Researcher: The target is a Calx-beta domain-containing protein from a marine sediment metagenome: MSQTSTEGREVRDVASVPMGLKVAKYTINGGKTRNGDNLFLSDTTVILDGPPLIAGDLILNVVTDCEEVFGDADSGDNTTLNIRFNDGSTQTDIVAATSIGGAPYSTVSRVLSIQDFATAGDWLKLTLPTRVEVVVGNDQNIDDGLMHVYVFYVSPKG

The starting binder is an antibody Fv, numbered sequentially along each chain: VH: QVQLQQSGAELVRAGSSVKMSCKASGYTFTNRYINWVKQRPGQGLEWIGYIFPYSGRTSYNEKFKGKTTLTVDRSSSTAYMQLRSLTSEDAAVYFCARDLELYTDNRLITFGSWGQGTTLTVSS VL: DIQMTQTTSSLSASLGDRVTISCRASQDIDYLLNWYQQKPDGTVKLLIYYTNFRDSGVPSRFSGSGSGTDYSLTISNLEHEDIATYFCQQSYDYPLTFGGGTKLEIK

This is the structural model for those sequences.
Amino acid sequence: MSQTSTEGREVRDVASVPMGLKVAKYTINGGKTRNGDNLFLSDTTVILDGPPLIAGDLILNVVTDCEEVFGDADSGDNTTLNIRFNDGSTQTDIVAATSIGGAPYSTVSRVLSIQDFATAGDWLKLTLPTRVEVVVGNDQNIDDGLMHVYVFYVSPKG
Amino acid sequence: QVQLQQSGAELVRAGSSVKMSCKASGYTFTNRYINWVKQRPGQGLEWIGYIFPYSGRTSYNEKFKGKTTLTVDRSSSTAYMQLRSLTSEDAAVYFCARDLELYTDNRLITFGSWGQGTTLTVSS
Amino acid sequence: DIQMTQTTSSLSASLGDRVTISCRASQDIDYLLNWYQQKPDGTVKLLIYYTNFRDSGVPSRFSGSGSGTDYSLTISNLEHEDIATYFCQQSYDYPLTFGGGTKLEIK
């Protein structure tokens, strides 16, 4: 951001750039809740606990790490999970509604799955406070699974 | 739009029990916590406890354990609070309130929608 | 139990004024603080959650701030509809607890 040039004197303020890479971690525990309640019920939106994402944050990449394969209440494993950013007006998918019987939910892996917003169609610049949430499809309750969602971002606030 | 309709005012004899209701509409009843809050005349608010209607699981403020029982009827989308062994200390307005959002950390309870309150009067 | 203290139990102010209502927790509550408004008819609504997020439909003249143990609600440009009692509430640990309330009156 530089907007000044002038006749003979204007020095663009050299902004200190304290914008380090930050990582926010969110967890989906699909049947092992704190306090004993399963929150991942059919046709439910669940907001994930984690660091706040604020206006001006620039989302660079999102990585999913499935540590335990997901299951639902019947043997079909057809229930979908949609992992997304939601700012109250606009939802932006991290993982589109996808059956838990497929990737990224169906394989126990230490390999991080990478979703690169910079490559997929411009960086996601947040304009409002934004939550990471999971939408459980209208099928069965989720009764097993563990995944971490790592959001890599820079914040103009440092 | 979310609405919590509470049952009408109660006048009840000391030593007896009362059961008041909180009927929910405008959202999926099983998917949000229902909290109960006590307000004595001219005083602040006290959290009584919550119930998660999906599971029926409850959590109580220790002060109200033994005094209160929280239940739900999922088919009618109604939460209930029973108070027993009533004394003059129980005379108050009682609110039900739905959480604002469902968070994975249950400590993030914010009372987003409130019922109109049920006034309880206890006669001796 | 976490005790929430609103040391000012009542305030008088004029239309158009800016007022600040304070709330102190007996321990650090890590921004997990909400504000509620109770109108004279007894109705209660959420104003501010997580220290500074306004609930849907709350006018921008309401704002929240704070950290650690000390939090505040600021109401700018007071209007007649702001006559109410204001409560803070922590959600850091159970049992959930409220401040004693601050009653706001317009002169």
């Amino acid at each position: 951001m530089s907007q000044t040039s002038t006749e003979g004197r204007e020095v663009r303020d050299v902004a200190s750039v304290p914008m380090g890479l930050k990582v926010a971690k969110y967890t989906i525990n699909g049947g092992k809740t704190r306090n004993g309640d399963n929150l991942f019920l059919s046709d439910t939106t669940v907001i994930l606990d984690g660091p706040p994402l604020i206006a001006g944050d620039l989302i660079l990449n999102v990585v999913t790490d499935c540590e335990e394969v997901f299951g639902d209440a019947d043997s079909g494993d057809n229930t979908t999970l949609n992992i997304r950013f939601n700012d109250g007006s606009t939802q932006t998918d991290i993982v589109a509604a996808t059956s838990i019987g497929g990737a990224p939910y169906s394989t126990v892996s230490r390999v991080l799955s990478i979703q690169d917003f910079a490559t997929a169609g411009d960086w996601l610049k947040l304009t409002l406070p934004t939550r990471v949430e999971v939408v459980v499809g209208n099928d069965q309750n989720i009764d097993d699974g563990l995944m971490h969602v790592y959001v890599f971002y820079v914040s103009p606030k440092g | 739009q979310v609405q919590l309709q509470q049952s009408g005012a109660e006048l009840v004899r000391a030593g007896s029990s009362v059961k008041m209701s909180c009927k929910a509409s405008g959202y999926t009843f099983t998917n949000r916590y229902i909290n109960w809050v006590k307000q004595r005349p001219g005083q602040g608010l006290e959290w009584i406890g919550y119930i998660f209607p999906y599971s029926g699981r409850t959590s109580y403020n220790e002060k109200f354990k033994g005094k209160t029982t929280l239940t739900v009827d999922r088919s009618s989308s109604t939460a209930y609070m029973q108070l027993r062994s009533l004394t003059s200390e129980d005379a108050a307005v009682y609110f039900c309130a739905r959480d604002l959002e469902l968070y994975t950390d249950n400590r993030l309870i914010t009372f987003g929608s409130w019922g109109q309150g049920t006034t309880l009067t206890v006669s001796s | 139990d976490i005790q929430m203290t609103q040391t000012t139990s009542s305030l008088s102010a004029s239309l158009g004024d800016r007022v600040t209502i304070s709330c102190r927790a007996s321990q650090d509550i890590d921004y997990l603080l909400n504000w509620y408004q109770q109108k004279p008819d007894g109705t209660v609504k959420l104003l501010i959650y997580y220290t500074n997020f306004r609930d849907s439909g709350v006018p921008s003249r309401f704002s929240g701030s704070g950290s650690g143990t000390d939090y505040s609600l600021t109401i700018s440009n007071l209007e007649h509809e702001d006559i109410a009692t204001y409560f803070c509430q922590q959600s850091y640990d159970y049992p959930l607890t409220f401040g004693g309330g601050t009653k706001l009156e317009i002169k």

How does it sit?

Modeller: Every structure and binding effect here is computed, with none measured experimentally. Heavy CDR3 lies against a target strand, where heavy Leu102 and Thr104 form backbone hydrogen bonds with target Ile47. Heavy Tyr33, Phe52, Ser55 and Arg57 gather around Asp37 in a target loop. The light chain contributes Phe53, resting on target Pro129.

Researcher: What does heavy S55R/R57N do?

Modeller: Heavy Ser55 hydrogen-bonds to target Asp37, while heavy Arg57 forms a salt bridge with it and touches target Asn35. The variant is predicted to impair binding severely. No reliable pose emerges, but a bulky arginine may fit poorly where serine sits.

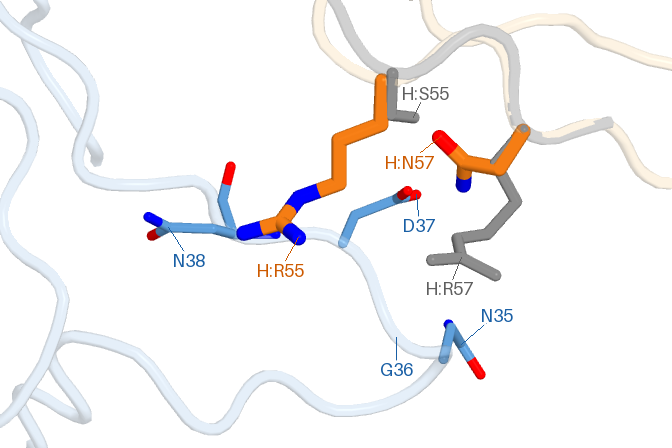
Heavy S55R/R57N is overlaid on the earlier pose near target Asn35, Gly36, Asp37 and Asn38, with old side chains gray, new ones orange and target residues blue. In every panel, a dashed line is a polar contact in that particular model; the text counts only contacts that most of the models share.

Researcher: And heavy T30N/Y103F?

Modeller: Heavy Thr30 grazes target Leu41, and heavy Tyr103 lies against target Ile47. The modelled interaction gets weaker. Asn30 finds no lasting partner, Phe103 keeps the Ile47 contact, and light Tyr31 reaches target Pro52. Position 103 may prefer a polar group, though either change could be responsible.

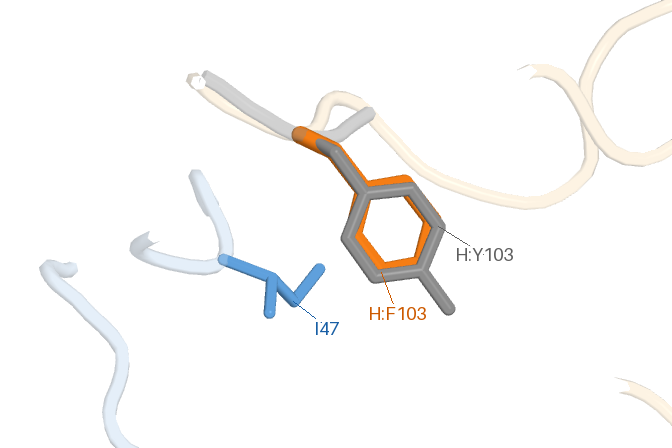
Heavy Y103F appears beside target Ile47.

Researcher: What about heavy Y54I/N106Y?

Modeller: Heavy Tyr54 touches target Leu41 and hydrogen-bonds to Asn141; heavy Asn106 only brushes target Arg34 and Asn35. This is a poorer predicted binder. Ile54 keeps Leu41 but loses the hydrogen bond. Tyr106 meets target Thr33 and Asn35 and bonds to Asp37, while heavy Tyr33 gains target Leu39. Perhaps these additions cannot make up for losing Tyr54.

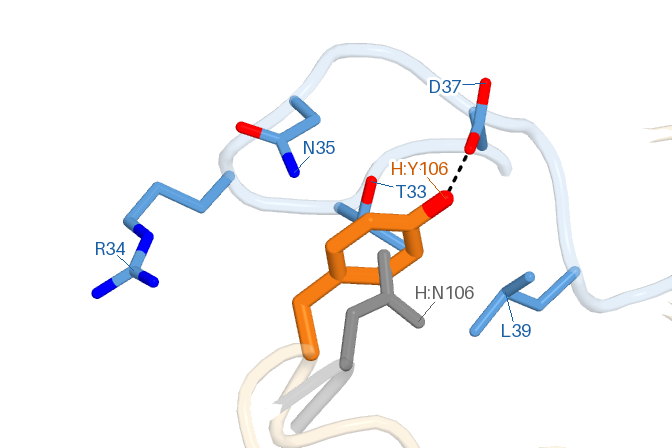
Heavy N106Y is shown with target Thr33, Arg34, Asn35, Asp37 and Leu39.

Researcher: How does heavy Y33L/R57S fare?

Modeller: Both original residues engage target Asp37, Tyr33 by hydrogen bond and Arg57 by salt bridge. The pair is predicted to destabilize the complex greatly. Its placement is uncertain, so I can only suggest that disturbing both leaves that loop poorly held.

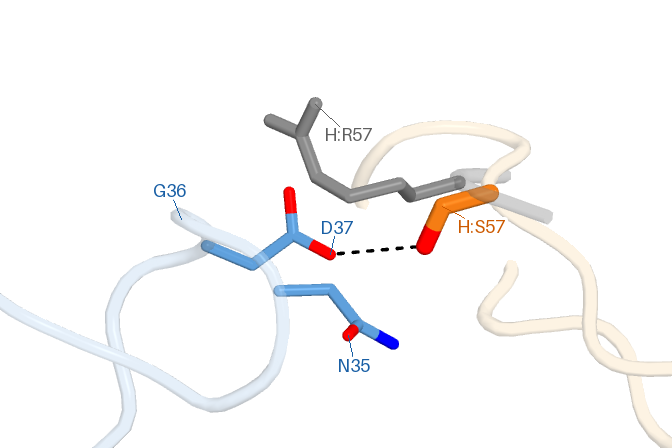
Heavy R57S is drawn near target Asn35, Gly36 and Asp37.

Researcher: And heavy Y33F/D105R?

Modeller: Heavy Tyr33 bonds to target Asp37, and heavy Asp105 sits against target Asp49 despite their like charges. Predicted binding is much weaker, with no dependable pose. Reversing the charge looks attractive on paper, but arginine's bulk or the missing tyrosine hydroxyl may upset this arrangement.

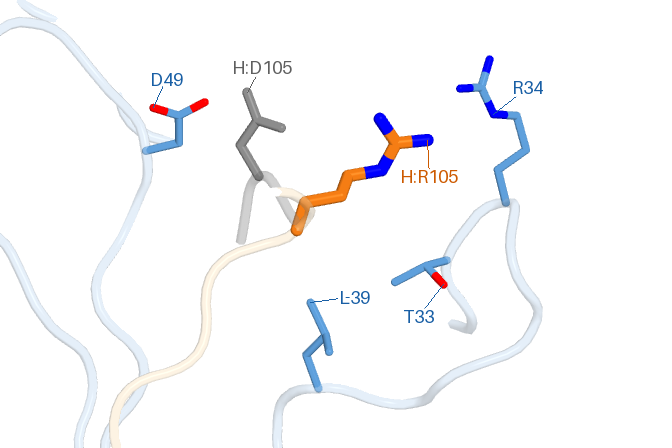
Heavy D105R appears with target Thr33, Arg34, Leu39 and Asp49.

Researcher: What happens with heavy F52S/S55A?

Modeller: Heavy Phe52 covers target Asp37 and Leu39, beside the hydrogen bond from Ser55. The variant is a far poorer predicted binder and cannot be placed with confidence. Removing the ring and that bond together probably strips support from the target loop.

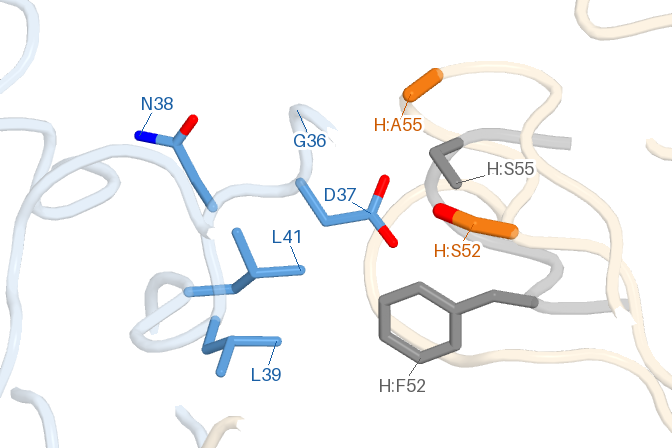
Heavy F52S/S55A is shown by target Gly36, Asp37, Asn38, Leu39 and Leu41.

Researcher: What about heavy Y103D with light D30E?

Modeller: In the starting design, still our baseline, heavy Tyr103 touches target Ile47 and light Asp30 has no steady partner. The modelled interaction gets much stronger, making this the baseline. Asp103 still touches Ile47, and the longer Glu30 reaches target Pro52. The pose shifts: heavy Asn31 and Arg32 bond to the backbone of target Ser42 and Asp43, respectively. Meanwhile, heavy Asn31 loses its bond to target Thr44, heavy Tyr33 its bond to Asp37, and heavy Phe52 its contact with Leu39. The gain may come from this reseating, and neither change can be credited alone.

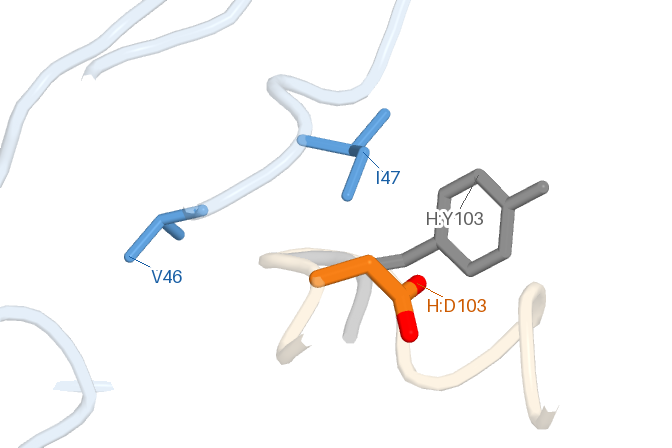
Heavy Y103D is drawn beside target Val46 and Ile47.

Researcher: And heavy R57G with light N52H?

Modeller: Heavy Arg57 touches target Asn35 and pairs with Asp37; light Asn52 bonds to the backbone of target Asp87. The variant is predicted to improve binding, and both changes carry forward. Gly57 makes no steady contact, so the salt bridge is dispensable here. Light His52 nestles against target Leu128 and Pro129 and bonds to the latter's backbone, which plausibly outweighs the loss. Heavy Asp103 also comes up against target Asp49.

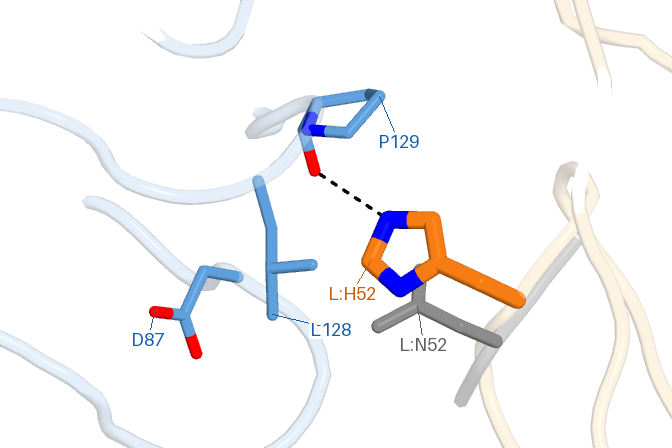
Light N52H appears with target Asp87, Leu128 and Pro129.

Researcher: What does heavy D103I with light H52V do?

Modeller: Heavy Asp103 touches target Ile47 and Asp49, and light His52 holds Leu128 and Pro129. These changes are predicted to destabilize the complex markedly. In a shifted pose, Ile103 hardly reaches Ile47, while Val52 touches target Pro52 and Pro129 without the hydrogen bond. Both branched hydrophobic residues may fit less well, despite a new salt bridge from heavy Asp105 to target Lys32.

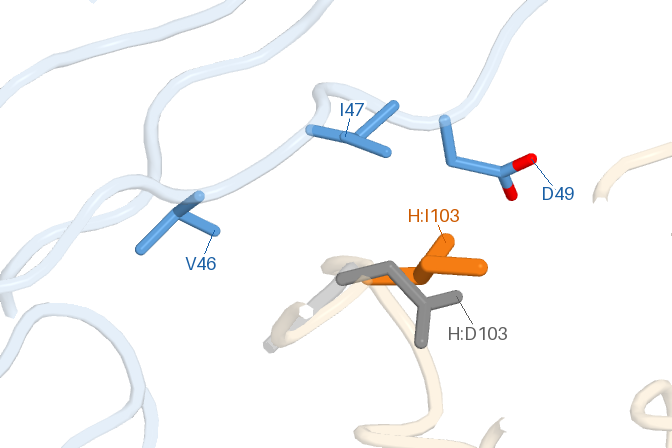
Heavy D103I is shown near target Val46, Ile47 and Asp49.

Researcher: How about heavy D105Y with light Y49P?

Modeller: Heavy Asp105 touches target Asp49 and bonds to it through its own backbone; light Tyr49, in the framework, skims target Arg131. The result is a poorer predicted binder. Tyr105 stays against Asp49 without that bond, and Pro49 has no steady contact. Charge repulsion eases and heavy Arg107 pairs with Asp49, so the cost may lie in the lost bond or in proline distorting the framework.

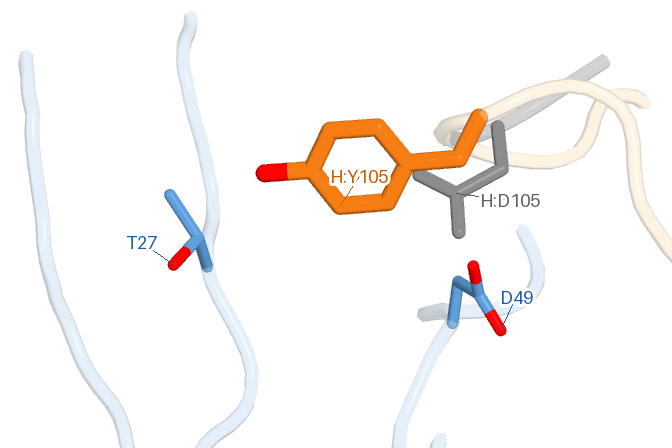
Heavy D105Y is drawn with target Thr27 and Asp49.

Researcher: And heavy S55N/L108R?

Modeller: Heavy Ser55 bonds to target Asp37, and heavy Leu108 leans on target Ile47. Predicted binding is essentially unchanged, so the baseline stays. Asn55 preserves the hydrogen bond, while Arg108 trades Ile47 for a salt bridge with target Asp49. The gains and losses may simply cancel.

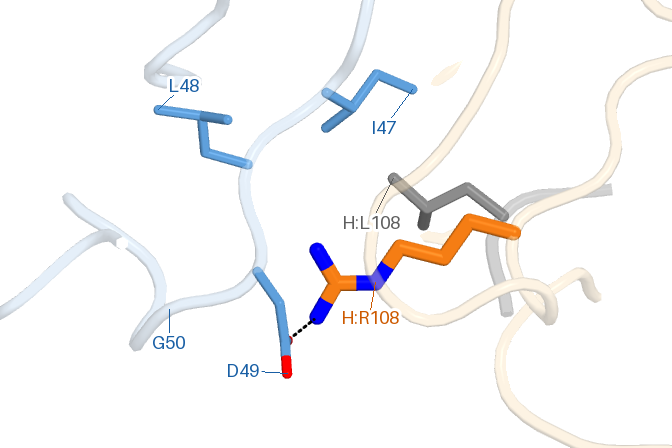
Heavy L108R appears by target Ile47, Leu48, Asp49 and Gly50.

Researcher: What of heavy S55L/D103I?

Modeller: Heavy Ser55 has its bond to target Asp37, and heavy Asp103 meets Ile47 and Asp49. The modelled interaction gets weaker. Leu55 touches target Gly36 and Asp37, but its side chain cannot hydrogen-bond. Ile103 keeps Ile47, while heavy Thr104 loses its bonding to Asp49. Those polar losses may explain the decline, even though heavy Arg107 gains a salt bridge to Asp49.

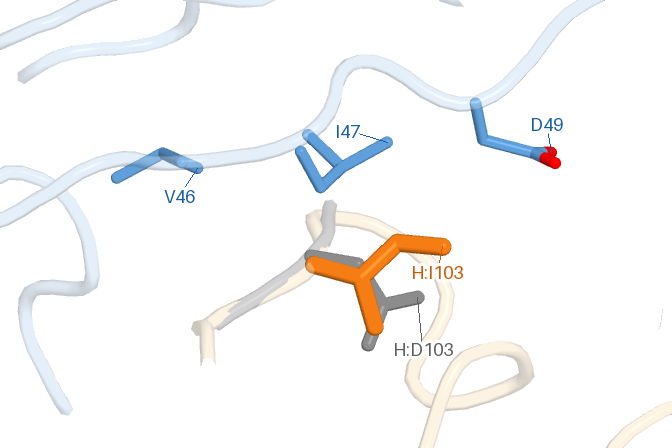
Heavy D103I is shown alongside target Val46, Ile47 and Asp49.

Researcher: And heavy L102E with light Y50D?

Modeller: Heavy Leu102 sits among target Leu39, Leu41 and Val46, with its backbone bonded to Ile47. Light Tyr50 lies on target Pro129 and Arg131. The variant is predicted to impair binding sharply, and no trustworthy pose remains. Putting a charge among hydrophobic residues is probably costly, as may be losing the aromatic ring.

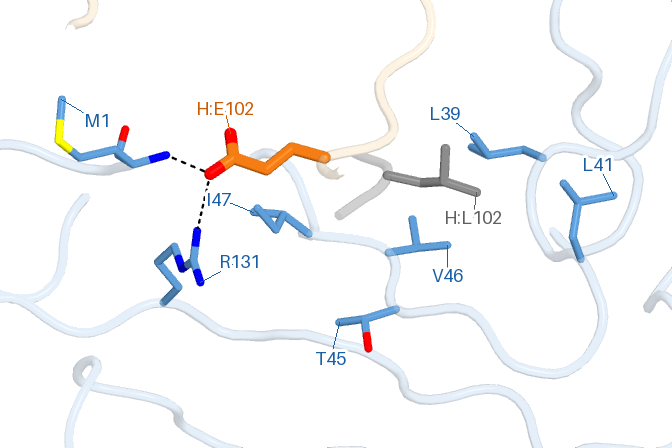
Heavy L102E is drawn amid target residues including Leu39, Leu41, Val46 and Ile47.

Researcher: What does heavy E101D/L108H do?

Modeller: Both original residues touch target Ile47. Heavy Glu101 also forms a salt bridge with target Arg131 but lies near the negative Glu133. The pair is predicted to stabilize the complex and joins the baseline. The shorter Asp101 touches target Thr45, giving up both the bridge and the repulsion, while His108 spans Ile47 and Arg131. Heavy Asp103 also leaves target Asp49. Less charge crowding and the histidine's packing may both help.

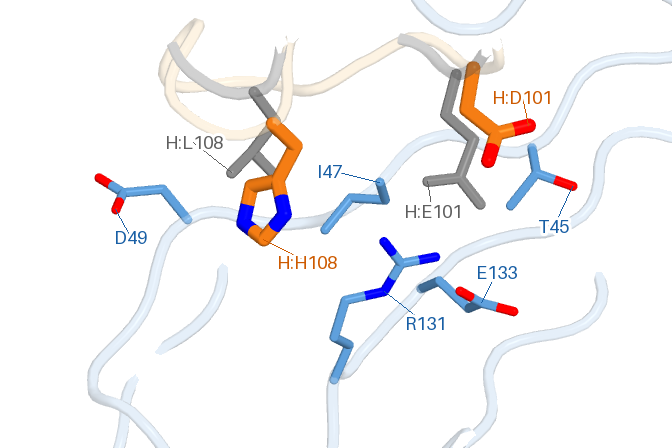
Heavy E101D/L108H appears with target Thr45, Ile47, Asp49, Arg131 and Glu133.

Researcher: Which design comes out best overall?

Modeller: The one carrying heavy R57G/E101D/Y103D/L108H and light D30E/N52H. It is a far better predicted binder than the start, with a confidently modelled interface: VH: QVQLQQSGAELVRAGSSVKMSCKASGYTFTNRYINWVKQRPGQGLEWIGYIFPYSGGTSYNEKFKGKTTLTVDRSSSTAYMQLRSLTSEDAAVYFCARDLDLDTDNRHITFGSWGQGTTLTVSS VL: DIQMTQTTSSLSASLGDRVTISCRASQDIEYLLNWYQQKPDGTVKLLIYYTHFRDSGVPSRFSGSGSGTDYSLTISNLEHEDIATYFCQQSYDYPLTFGGGTKLEIK

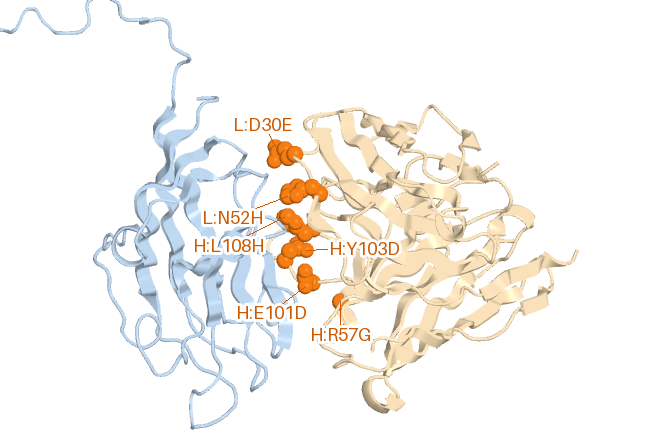
The whole final complex shows the target in pale blue, the binder in pale orange and side chains that differ from the start as orange spheres.

Researcher: So what does this target want from a binder?

Modeller: The predictions favor heavy CDR3 pairing its backbone with target Thr45 and Ile47 through positions 102 and 104. Around that pairing they favor hydrophobic Leu102, short acidic residues at 101 and 103, and histidine at 108. At the target's Asp37 to Leu41 loop, they favor aromatics at heavy 52 and 54 and a small hydrogen-bond donor at 55, while heavy 57 can do without arginine. On the light chain, they favor Glu30 reaching target Pro52, with Tyr50 and His52 around target Pro129.

The changes come in pairs, so these individual preferences are inferences. With that caution, the predictions argue against a charge at heavy 102, isoleucine or phenylalanine at heavy 103, bulky residues at heavy 55 and proline at light 49. A new salt bridge is no guarantee of better predicted binding, especially when packing or backbone hydrogen bonds are lost.